# Substitutions in a nanobody directed at a YCII-related domain

A tryptophan on a helical stretch of the target was the most distinctive residue of the binding site, forming a hydrophobic patch with a methionine and a phenylalanine amid acidic and polar side chains. The target was a YCII-related domain-containing protein from Actinomycetota, and the binder was a 118-residue nanobody. All structures and outcomes described here were computed, and none was measured.

Target sequence: MKYLVLLIGDGELPNWNTMTPDEQAAVMQQFEQFDAACRERDGVKIEAGEALSGPSTTTTLRTRGGKLSVTEGPYAEVIEGLGGFYLVESPDLDTLLELLAILPAYDMQIQPAVDPYE

Starting nanobody: QVQLVESGGGLVQAGGSLRLSCAASGSISSIGVMGWYRQAPGKERELVAAIRLTSGGPYYADSVKGRFTISRDNAKNTVYLQMNSLKPEDTAVYYCAAFDLHDLRVYWGQGTQVTVSS

Modelled complex:
């Protein structure tokens, strides 16, 4: 089953420009360990991932009464911290949660994708 | 997708020197950090040195500080690992790695063997 994993931080992920070389190396190691653990785990595959630009770069399109409106900023305050995502194939949620614990301590929202064969 | 090609491994006597090279090609514009990992038989993979491609200082593992130097040539999209005062404990397969900020994935070279005889 595929899961959409939203990584919630204080903006851009990783927040590279405020880190020392030691901190950057630690983050690289956490992402490397997550990638390796996923590759070694049966039925797990990272399908996609993206780091996203900070919340000041967001645009929201709304439709009201058949008219479009465009505003700067995220759709909701909760999304302000969205800094990246993964799309991950995993046999179940418990397996995925075990692997996600390897990443830096982001807050995460995990949502299963629709399975057209179930 | 980034491709990494390593060179420069080999057999050397203790106290000797080797220089490893890693050339990056393909989709390289989003690579934030490149580094060198090593894995000796029966041991876990270890980050040895890392460097940002844009700015900042290098990272070194404590076991290699003062002996190894990582450097970059951005015109050639290449990083180097100068390994001096080599010890038998440095014997391992050395892997070039790149952390791609765009997809939050780590990419690997094929590995090059370094063997340090006593």
């Amino acid at each position: 089953m595929k899961y959409l994993v939203l990584l919630i931080g204080d903006g851009e992920l990783p927040n590279w420009n405020t880190m020392t070389p030691d901190e950057q190396a630690a983050v690289m190691q956490q992402f490397e360990q997550f990638d390796a653990a996923c590759r070694e785990r049966d039925g797990v595959k990272i399908e996609a991932g993206e780091a996203l630009s900070g919340p000041s770069t967001t645009t929201t399109l709304r439709t009201r009464g058949g008219k479009l409106s465009v505003t700067e900023g995220p759709y909701a305050e909760v999304i302000e911290g969205l800094g990246g995502f993964y799309l991950v194939e995993s046999p179940d949620l418990d397996t995925l949660l075990e692997l996600l614990a390897i990443l830096p301590a982001y807050d995460m929202q995990i949502q299963p994708a629709v399975d057209p064969y179930e | 997708q980034v491709q990494l090609v390593e060179s420069g491994g080999g057999l050397v006597q203790a106290g000797g020197s080797l220089r490893l090279s890693c050339a990056a090609s393909g989709s390289i514009s989003s690579i934030g950090v490149m580094g060198w990992y090593r894995q000796a038989p029966g041991k876990e993979r270890e980050l040895v040195a890392a460097i940002r491609l844009t700015s900042g200082g290098p990272y070194y593992a404590d076991s290699v500080k003062g002996r190894f130097t990582i450097s970059r040539d951005n015109a050639k999209n290449t990083v180097y690992l100068q390994m001096n005062s080599l010890k038998p404990e440095d014997t391992a397969v050395y892997y070039c790695a790149a952390f791609d900020l765009h997809d939050l994935r780590v990419y690997w070279g094929q590995g090059t063997q370094v063997t340090v005889s006593s």

Numbering ran sequentially along each chain, without an antibody scheme. In the starting model, binder Val33 (CDR1) and Phe99 (CDR3) lay against target Trp16 and Met28, while binder Phe99 and Leu104 met target Phe31. The CDR3 backbone hydrogen-bonded to the target's strands at Ala51 and Tyr86. Binder Arg45 and Arg105 formed salt bridges with target Glu32 and Asp35, respectively. Each variant was compared with its parent, the best design up to that point.

## V33R+F99W+D103L

Swapping in V33R+F99W+D103L was predicted to leave a far weaker binder, with no reliable bound pose. Binder Val33 and Phe99 had covered target Trp16 and Met28, whereas binder Asp103 only grazed the target. A charge and a larger ring may have fitted that hydrophobic patch poorly, but their effects could not be separated.

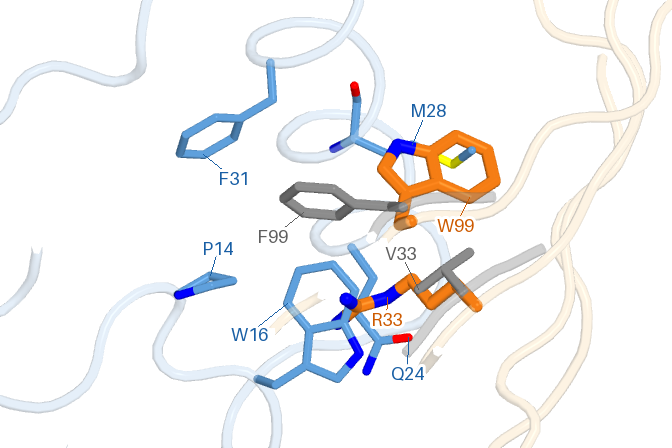
V33R and F99W laid onto the parent's pose near target Trp16, Met28 and Phe31, with old side chains gray, new ones orange and target residues blue. Here and below, any dashes link polar atoms that lie close in one sampled model; the text follows the consensus of the predictions, so the two can differ.

## D103R

The D103R variant was predicted to bind less tightly than the parent. Binder Asp103 had brushed target Gly49, Glu50 and Tyr86, and arginine stayed marginally in touch with Gly49 and Glu50. No salt bridge formed despite the nearby carboxylate, and such faint contacts did not explain the loss.

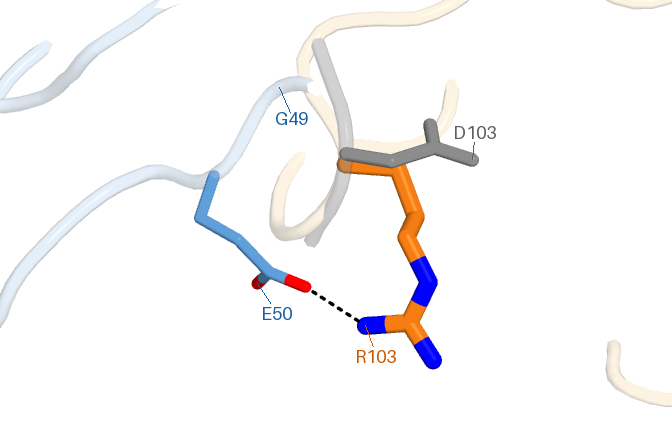
D103R beside target Gly49 and Glu50.

## Y59H+F99I+V106L

For Y59H+F99I+V106L, modelled binding was far weaker than that of the parent, and the nanobody could not be placed with confidence. Binder Tyr59 had rested on target Asp22 and Ala25, binder Phe99 on the hydrophobic patch, and binder Val106 on target Glu32. Isoleucine lacks phenylalanine's broad, flat face, which was one possible cause.

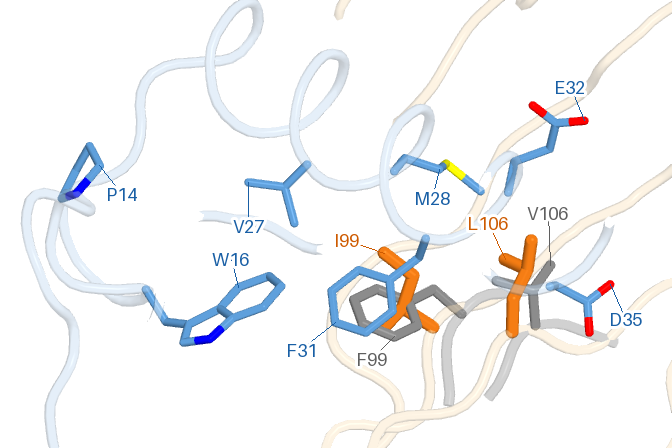
F99I and V106L near target Trp16, Met28, Phe31 and Glu32.

## R52H+H102N+V106M

R52H+H102N+V106M was about neutral for predicted binding and was not carried forward. Binder His52 kept the contact with target Gln24 and added Trp16, while binder Met106 reached beyond target Glu32 to Met28 and Asp35. Binder Asn102 lost histidine's contacts with target Glu50 but retained the backbone hydrogen bond to Ala51. Binder Leu104 left target Phe31, and binder Arg105 lost its salt bridge, so gains and losses may have cancelled.

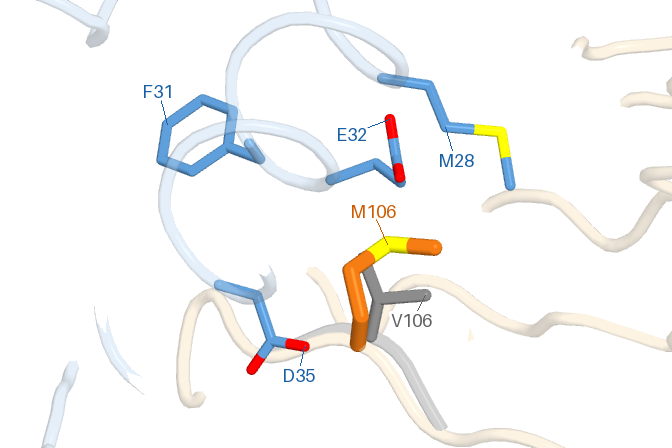
V106M among target Met28, Phe31, Glu32 and Asp35.

## V106L

Predicted affinity was compromised by V106L alone. Where valine had touched target Glu32, leucine also reached Met28 and Phe31. However, binder Phe99 lost target Met28, and binder Leu104 lost target Phe31. The larger branched side chain appeared to gain its contacts at its neighbours' expense.

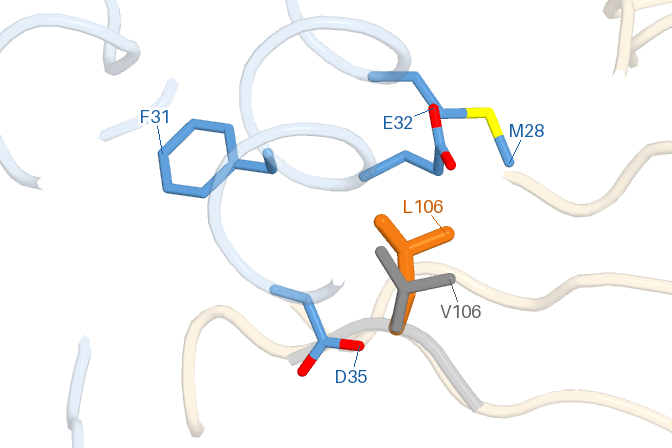
V106L with target Met28, Phe31, Glu32 and Asp35.

## A50K+R52W+L104N

When A50K+R52W+L104N was applied, modelled binding weakened greatly and no dependable pose emerged. Binder Leu104 had nestled against target Phe31, Glu50, Ala51 and Tyr86, a largely nonpolar setting in which an amide would be costly to bury. The other substitutions added bulk at binder Ala50, which had no stable contact, and at binder Arg52, beside target Gln24. Any of them could have contributed.

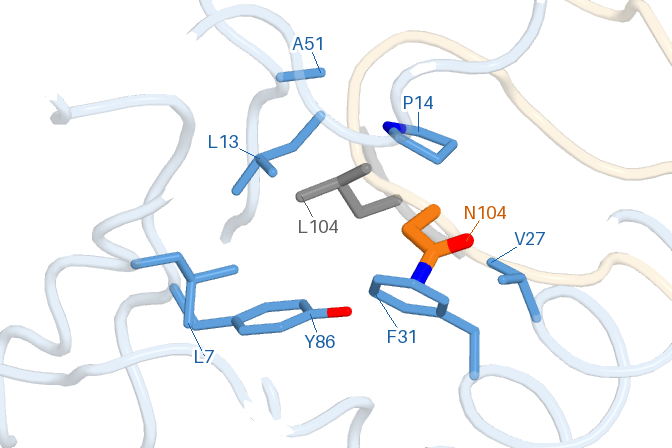
L104N laid onto the parent's pose near target Phe31, Ala51 and Tyr86.

## V33Q+R52F+Y59N

Introducing V33Q+R52F+Y59N gave a weaker predicted binder in a shifted pose. Binder Gln33 kept target Met28 but exchanged Trp16 for a hydrogen bond to Glu32. Binder Phe52 lay on target Ala25 and Met28 instead of Gln24, and binder Asn59 traded tyrosine's packing for a hydrogen bond to target Gln29. The framework gained hydrogen bonds too, but binder Leu47 lost target Ala25 and Gln29, and binder Phe99 lost target Trp16. The new polar contacts apparently did not repay the lost packing.

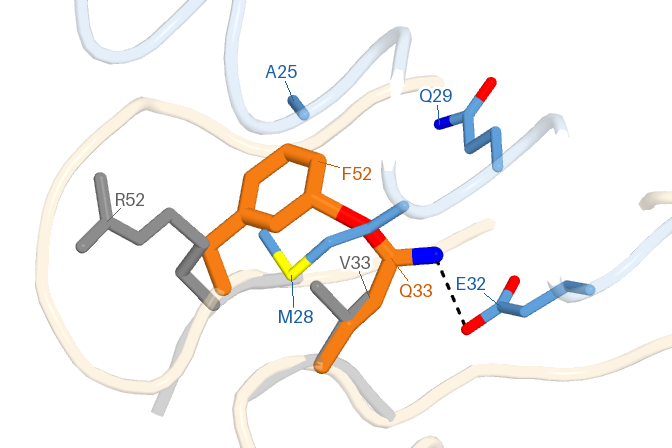
R52F and V33Q near target Ala25, Met28, Gln29 and Glu32, with the parent laid onto the new pose.

## P58L+R105S+V106K

P58L+R105S+V106K was a large loss for predicted binding and left the pose uncertain. Binder Pro58 had only skimmed target Pro21, but binder Arg105 had paired with target Asp35, a salt bridge that serine cannot make. Lysine at binder position 106 might have complemented target Glu32, yet it may also have brought charge too near the hydrophobic patch.

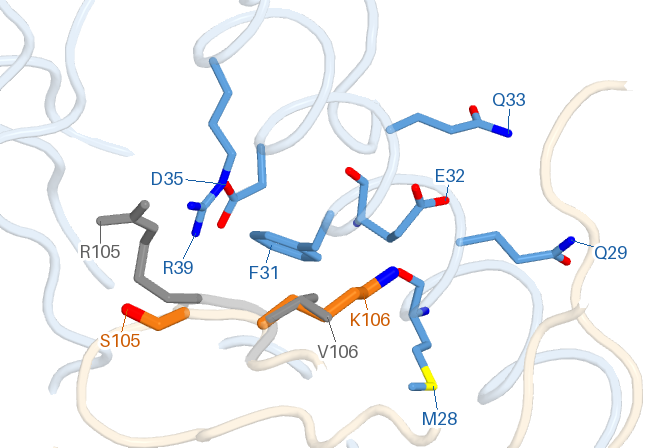
V106K and R105S laid onto the parent's pose near target Phe31, Glu32, Asp35 and Arg39.

## Y59G+F99V+L104F

For Y59G+F99V+L104F, computed binding fell far below that of the parent, with no trustworthy pose. Glycine removed the ring that had covered target Asp22 and Ala25, valine shortened the binder's reach across the hydrophobic patch, and phenylalanine added bulk beside target Tyr86. The shapes probably no longer matched, although no single cause was isolated.

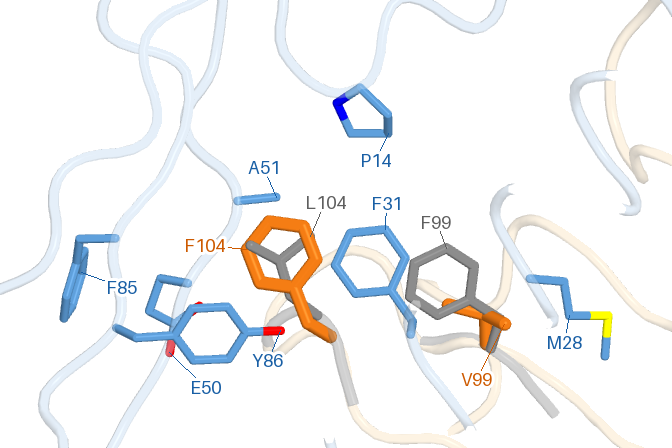
L104F and F99V near target Met28, Phe31, Ala51 and Tyr86.

## F99P

Predicted affinity was severely compromised by F99P, and no convincing complex formed. Here the loss could be assigned to binder position 99, whose ring had spanned target Trp16, Met28 and Phe31. Proline cannot cover that distance and also restricts the backbone, so lost packing, a distorted CDR3 or both may have been responsible.

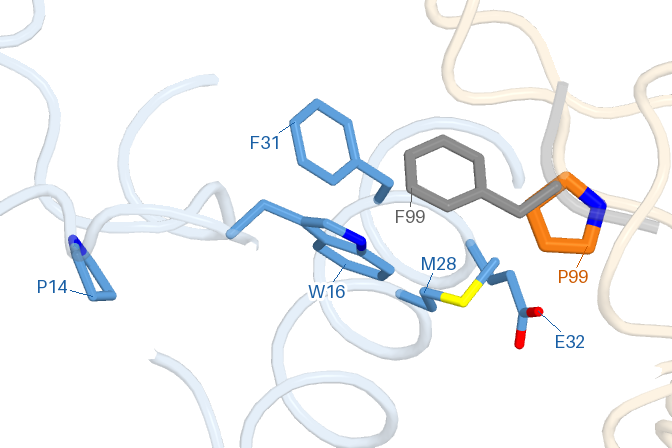
F99P facing target Trp16, Met28 and Phe31.

## G57R+L104M+R105S

With G57R+L104M+R105S applied, predicted binding weakened sharply and the pose was unresolved. Binder Gly57 had lain at the fringe of the site, near target Pro21. Methionine kept binder position 104 hydrophobic but was more flexible than leucine, while serine again removed the charge facing target Asp35. The combination did not show whether methionine alone would have been tolerated.

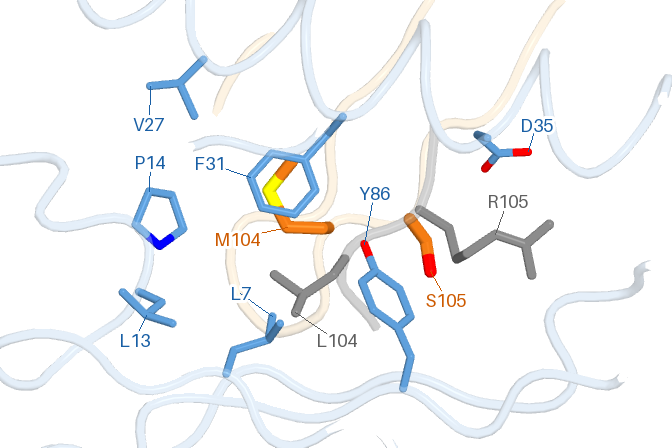
L104M and R105S laid onto the parent's pose near target Phe31, Asp35 and Tyr86.

## A50I+Y59V+L104V

Swapping in A50I+Y59V+L104V was expected to leave a far weaker binder, and no reliable placement was found. Valine may have been too short to replace binder Tyr59 on target Asp22 and Ala25, or binder Leu104 between target Phe31 and Tyr86. Isoleucine also enlarged binder position 50, which had made no lasting contact.

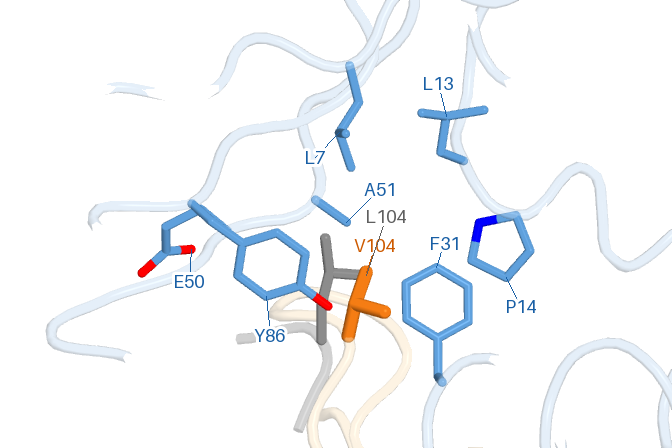
L104V laid onto the parent's pose near target Phe31, Glu50, Ala51 and Tyr86.

## F99S+L101Y+L104F

The F99S+L101Y+L104F variant was predicted to bind far less tightly than the parent and lacked a credible pose. Serine removed the binder's ring from the hydrophobic patch. New rings at binder Leu101, which had scarcely met target Ala51, and at the well-packed Leu104 evidently did not compensate and may have added strain.

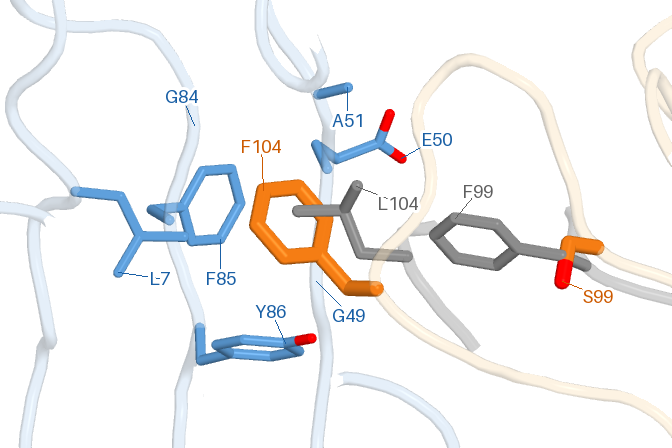
L104F and F99S laid onto the parent's pose, with target Leu7, Glu50, Ala51 and Tyr86.

## R52D

For R52D, modelled binding was stronger than that of the parent, and this variant became the new parent. Binder Arg52 had simply leaned on target Gln24, whereas aspartate kept that contact and added a hydrogen bond. Binder Val106 also gained contact with target Phe31. A short carboxylate is a good hydrogen-bond acceptor, which plausibly suited this polar edge of the site even though the target was acidic overall.

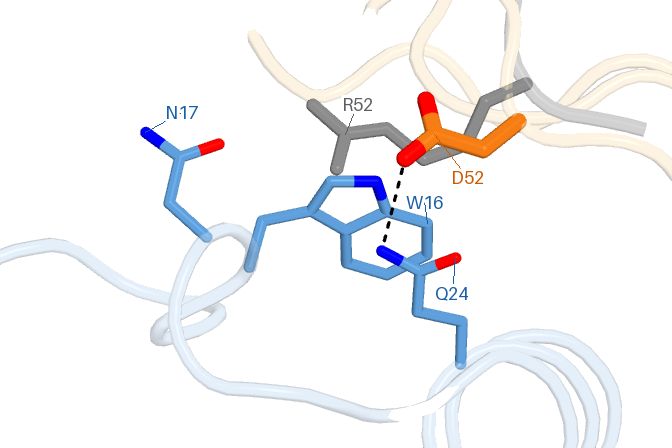
R52D beside target Trp16, Asn17 and Gln24.

## D52Y+L101M+L104R

D52Y+L101M+L104R was a large loss for computed binding, and the nanobody adopted a different pose. Binder Tyr52 met target Leu13, Phe31 and Tyr106 instead of Gln24. Binder position 101 moved from target Pro14 and Trp16 to Glu50, Ala51 and Tyr86, where binder Leu104 had been. Binder Arg104 formed a salt bridge with target Asp35, close to the like charge of target Arg39. Difficulty burying arginine in leucine's place may have driven the rearrangement.

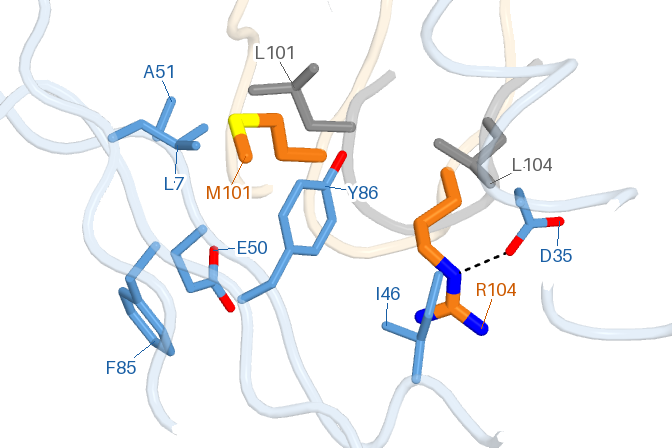
L104R and L101M near target Asp35, Ile46, Glu50 and Tyr86, with the parent laid onto the new pose.

## D52E+P58S+L101K

Predicted affinity was essentially unaltered by D52E+P58S+L101K, and the parent was retained. Binder Glu52 still touched target Gln24 but hydrogen-bonded to Trp16 instead. Binder Lys101 kept target Trp16 without Pro14, and binder Ser58 remained peripheral. Binder Phe99 and Val106 gained target Val27 and Met28, respectively, perhaps offsetting lost packing at binder Leu47 and Tyr59 and the loss of the Arg105 salt bridge.

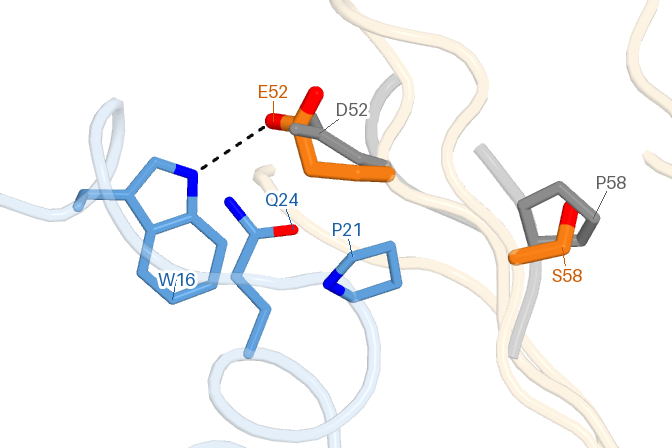
D52E and P58S near target Trp16, Pro21 and Gln24.

## P58T

When P58T was applied, modelled binding persisted about unchanged, and the substitution was not kept. Threonine, like proline, only grazed target Pro21. Binder Tyr59 lost target Pro21 and binder Val106 lost target Phe31, suggesting that neither contact mattered much.

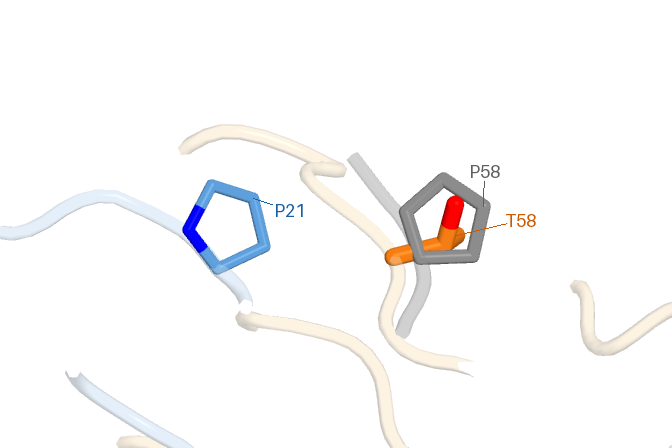
P58T beside target Pro21.

## D52G+Y59K+V106Q

Introducing D52G+Y59K+V106Q gave a far weaker predicted binder without a settled pose. Glycine removed the side chain that had engaged target Gln24, and lysine replaced the ring lying across target Pro21, Asp22 and Ala25. Glutamine brought a polar group near target Phe31. Any attraction between the lysine and target Asp22 was apparently insufficient.

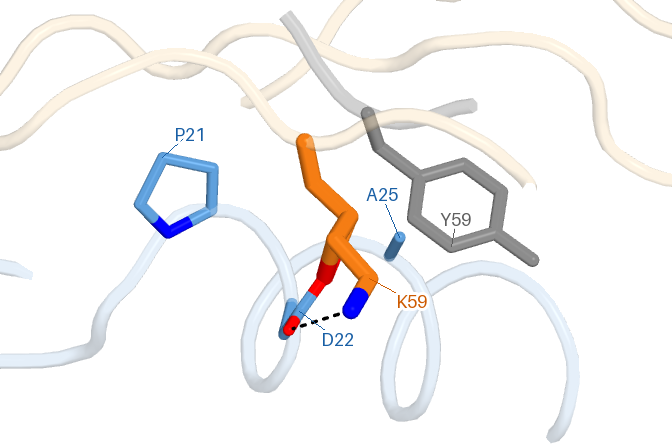
Y59K near target Pro21, Asp22 and Ala25.

## V33L+D52R+H102R

The V33L+D52R+H102R variant was predicted to bind more tightly than the parent and replaced it. Binder Leu33 kept valine's contacts with target Trp16 and Met28 and extended to Gln24 and Ala25. The restored binder Arg52 hydrogen-bonded to target Asn17 rather than Gln24. Binder Arg102 gave up histidine's contacts with target Glu50 but preserved the backbone bond to Ala51.

Elsewhere, binder Phe99 gained target Val27, binder Val106 exchanged target Phe31 for Met28, and binder Arg105 left target Ile46. Fuller packing around the hydrophobic patch was a plausible explanation, but no substitution was tested alone on this parent.

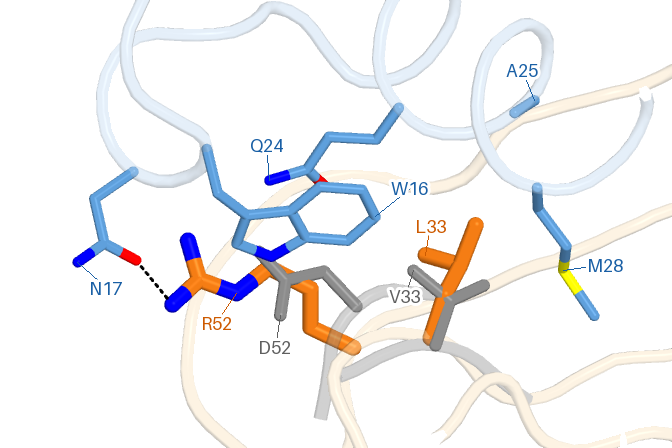
V33L and D52R among target Trp16, Asn17, Gln24, Ala25 and Met28.

## The resulting design: V33L+H102R

This last variant was the best overall. Because position 52 had returned to arginine, it differed from the start only by V33L+H102R. Its predicted binding was far better than that of the starting nanobody, with moderate confidence in the modelled interface.

Final nanobody: QVQLVESGGGLVQAGGSLRLSCAASGSISSIGLMGWYRQAPGKERELVAAIRLTSGGPYYADSVKGRFTISRDNAKNTVYLQMNSLKPEDTAVYYCAAFDLRDLRVYWGQGTQVTVSS

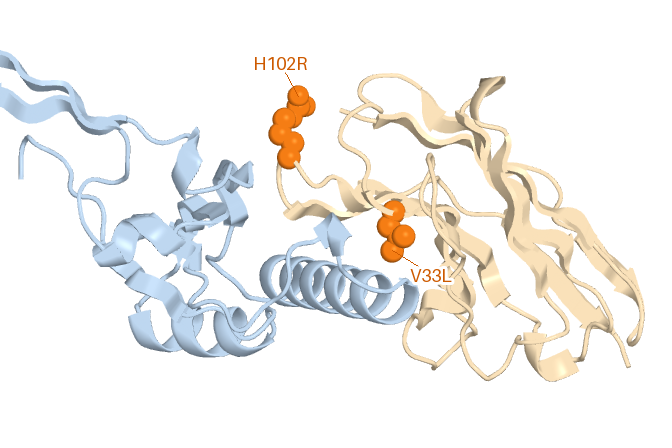
The whole final complex, with the target pale blue, the binder pale orange and the side chains that differ from the start as orange spheres.

## What the predictions favored

The predictions favored a hydrophobic core built on binder Phe99, spanning target Trp16, Val27, Met28 and Phe31, and binder Leu104, between target Phe31 and Tyr86. Every variant that replaced either fared far worse, although only F99P was examined alone. Beside this core, they favored an aliphatic side chain at binder position 33, with leucine in the best design, and valine over leucine at position 106.

Around the core, the best design kept binder Tyr59 and Leu47 against target Ala25, binder Tyr37 and Trp108 against target Glu32, and binder Arg105 paired with target Asp35. Binder position 102 held target Ala51 through its backbone whether it carried histidine, asparagine or arginine. Binder position 52 accommodated either charge and formed a hydrogen bond in both improved designs, while position 58 tolerated small polar residues.

The predictions disfavored arginine at binder position 103, along with combinations that removed Tyr59 or put polar side chains at positions 33, 99, 104 or 106. They did not reliably reward positive charge added against this acidic target, and they favored new contacts only where the existing hydrophobic packing was preserved.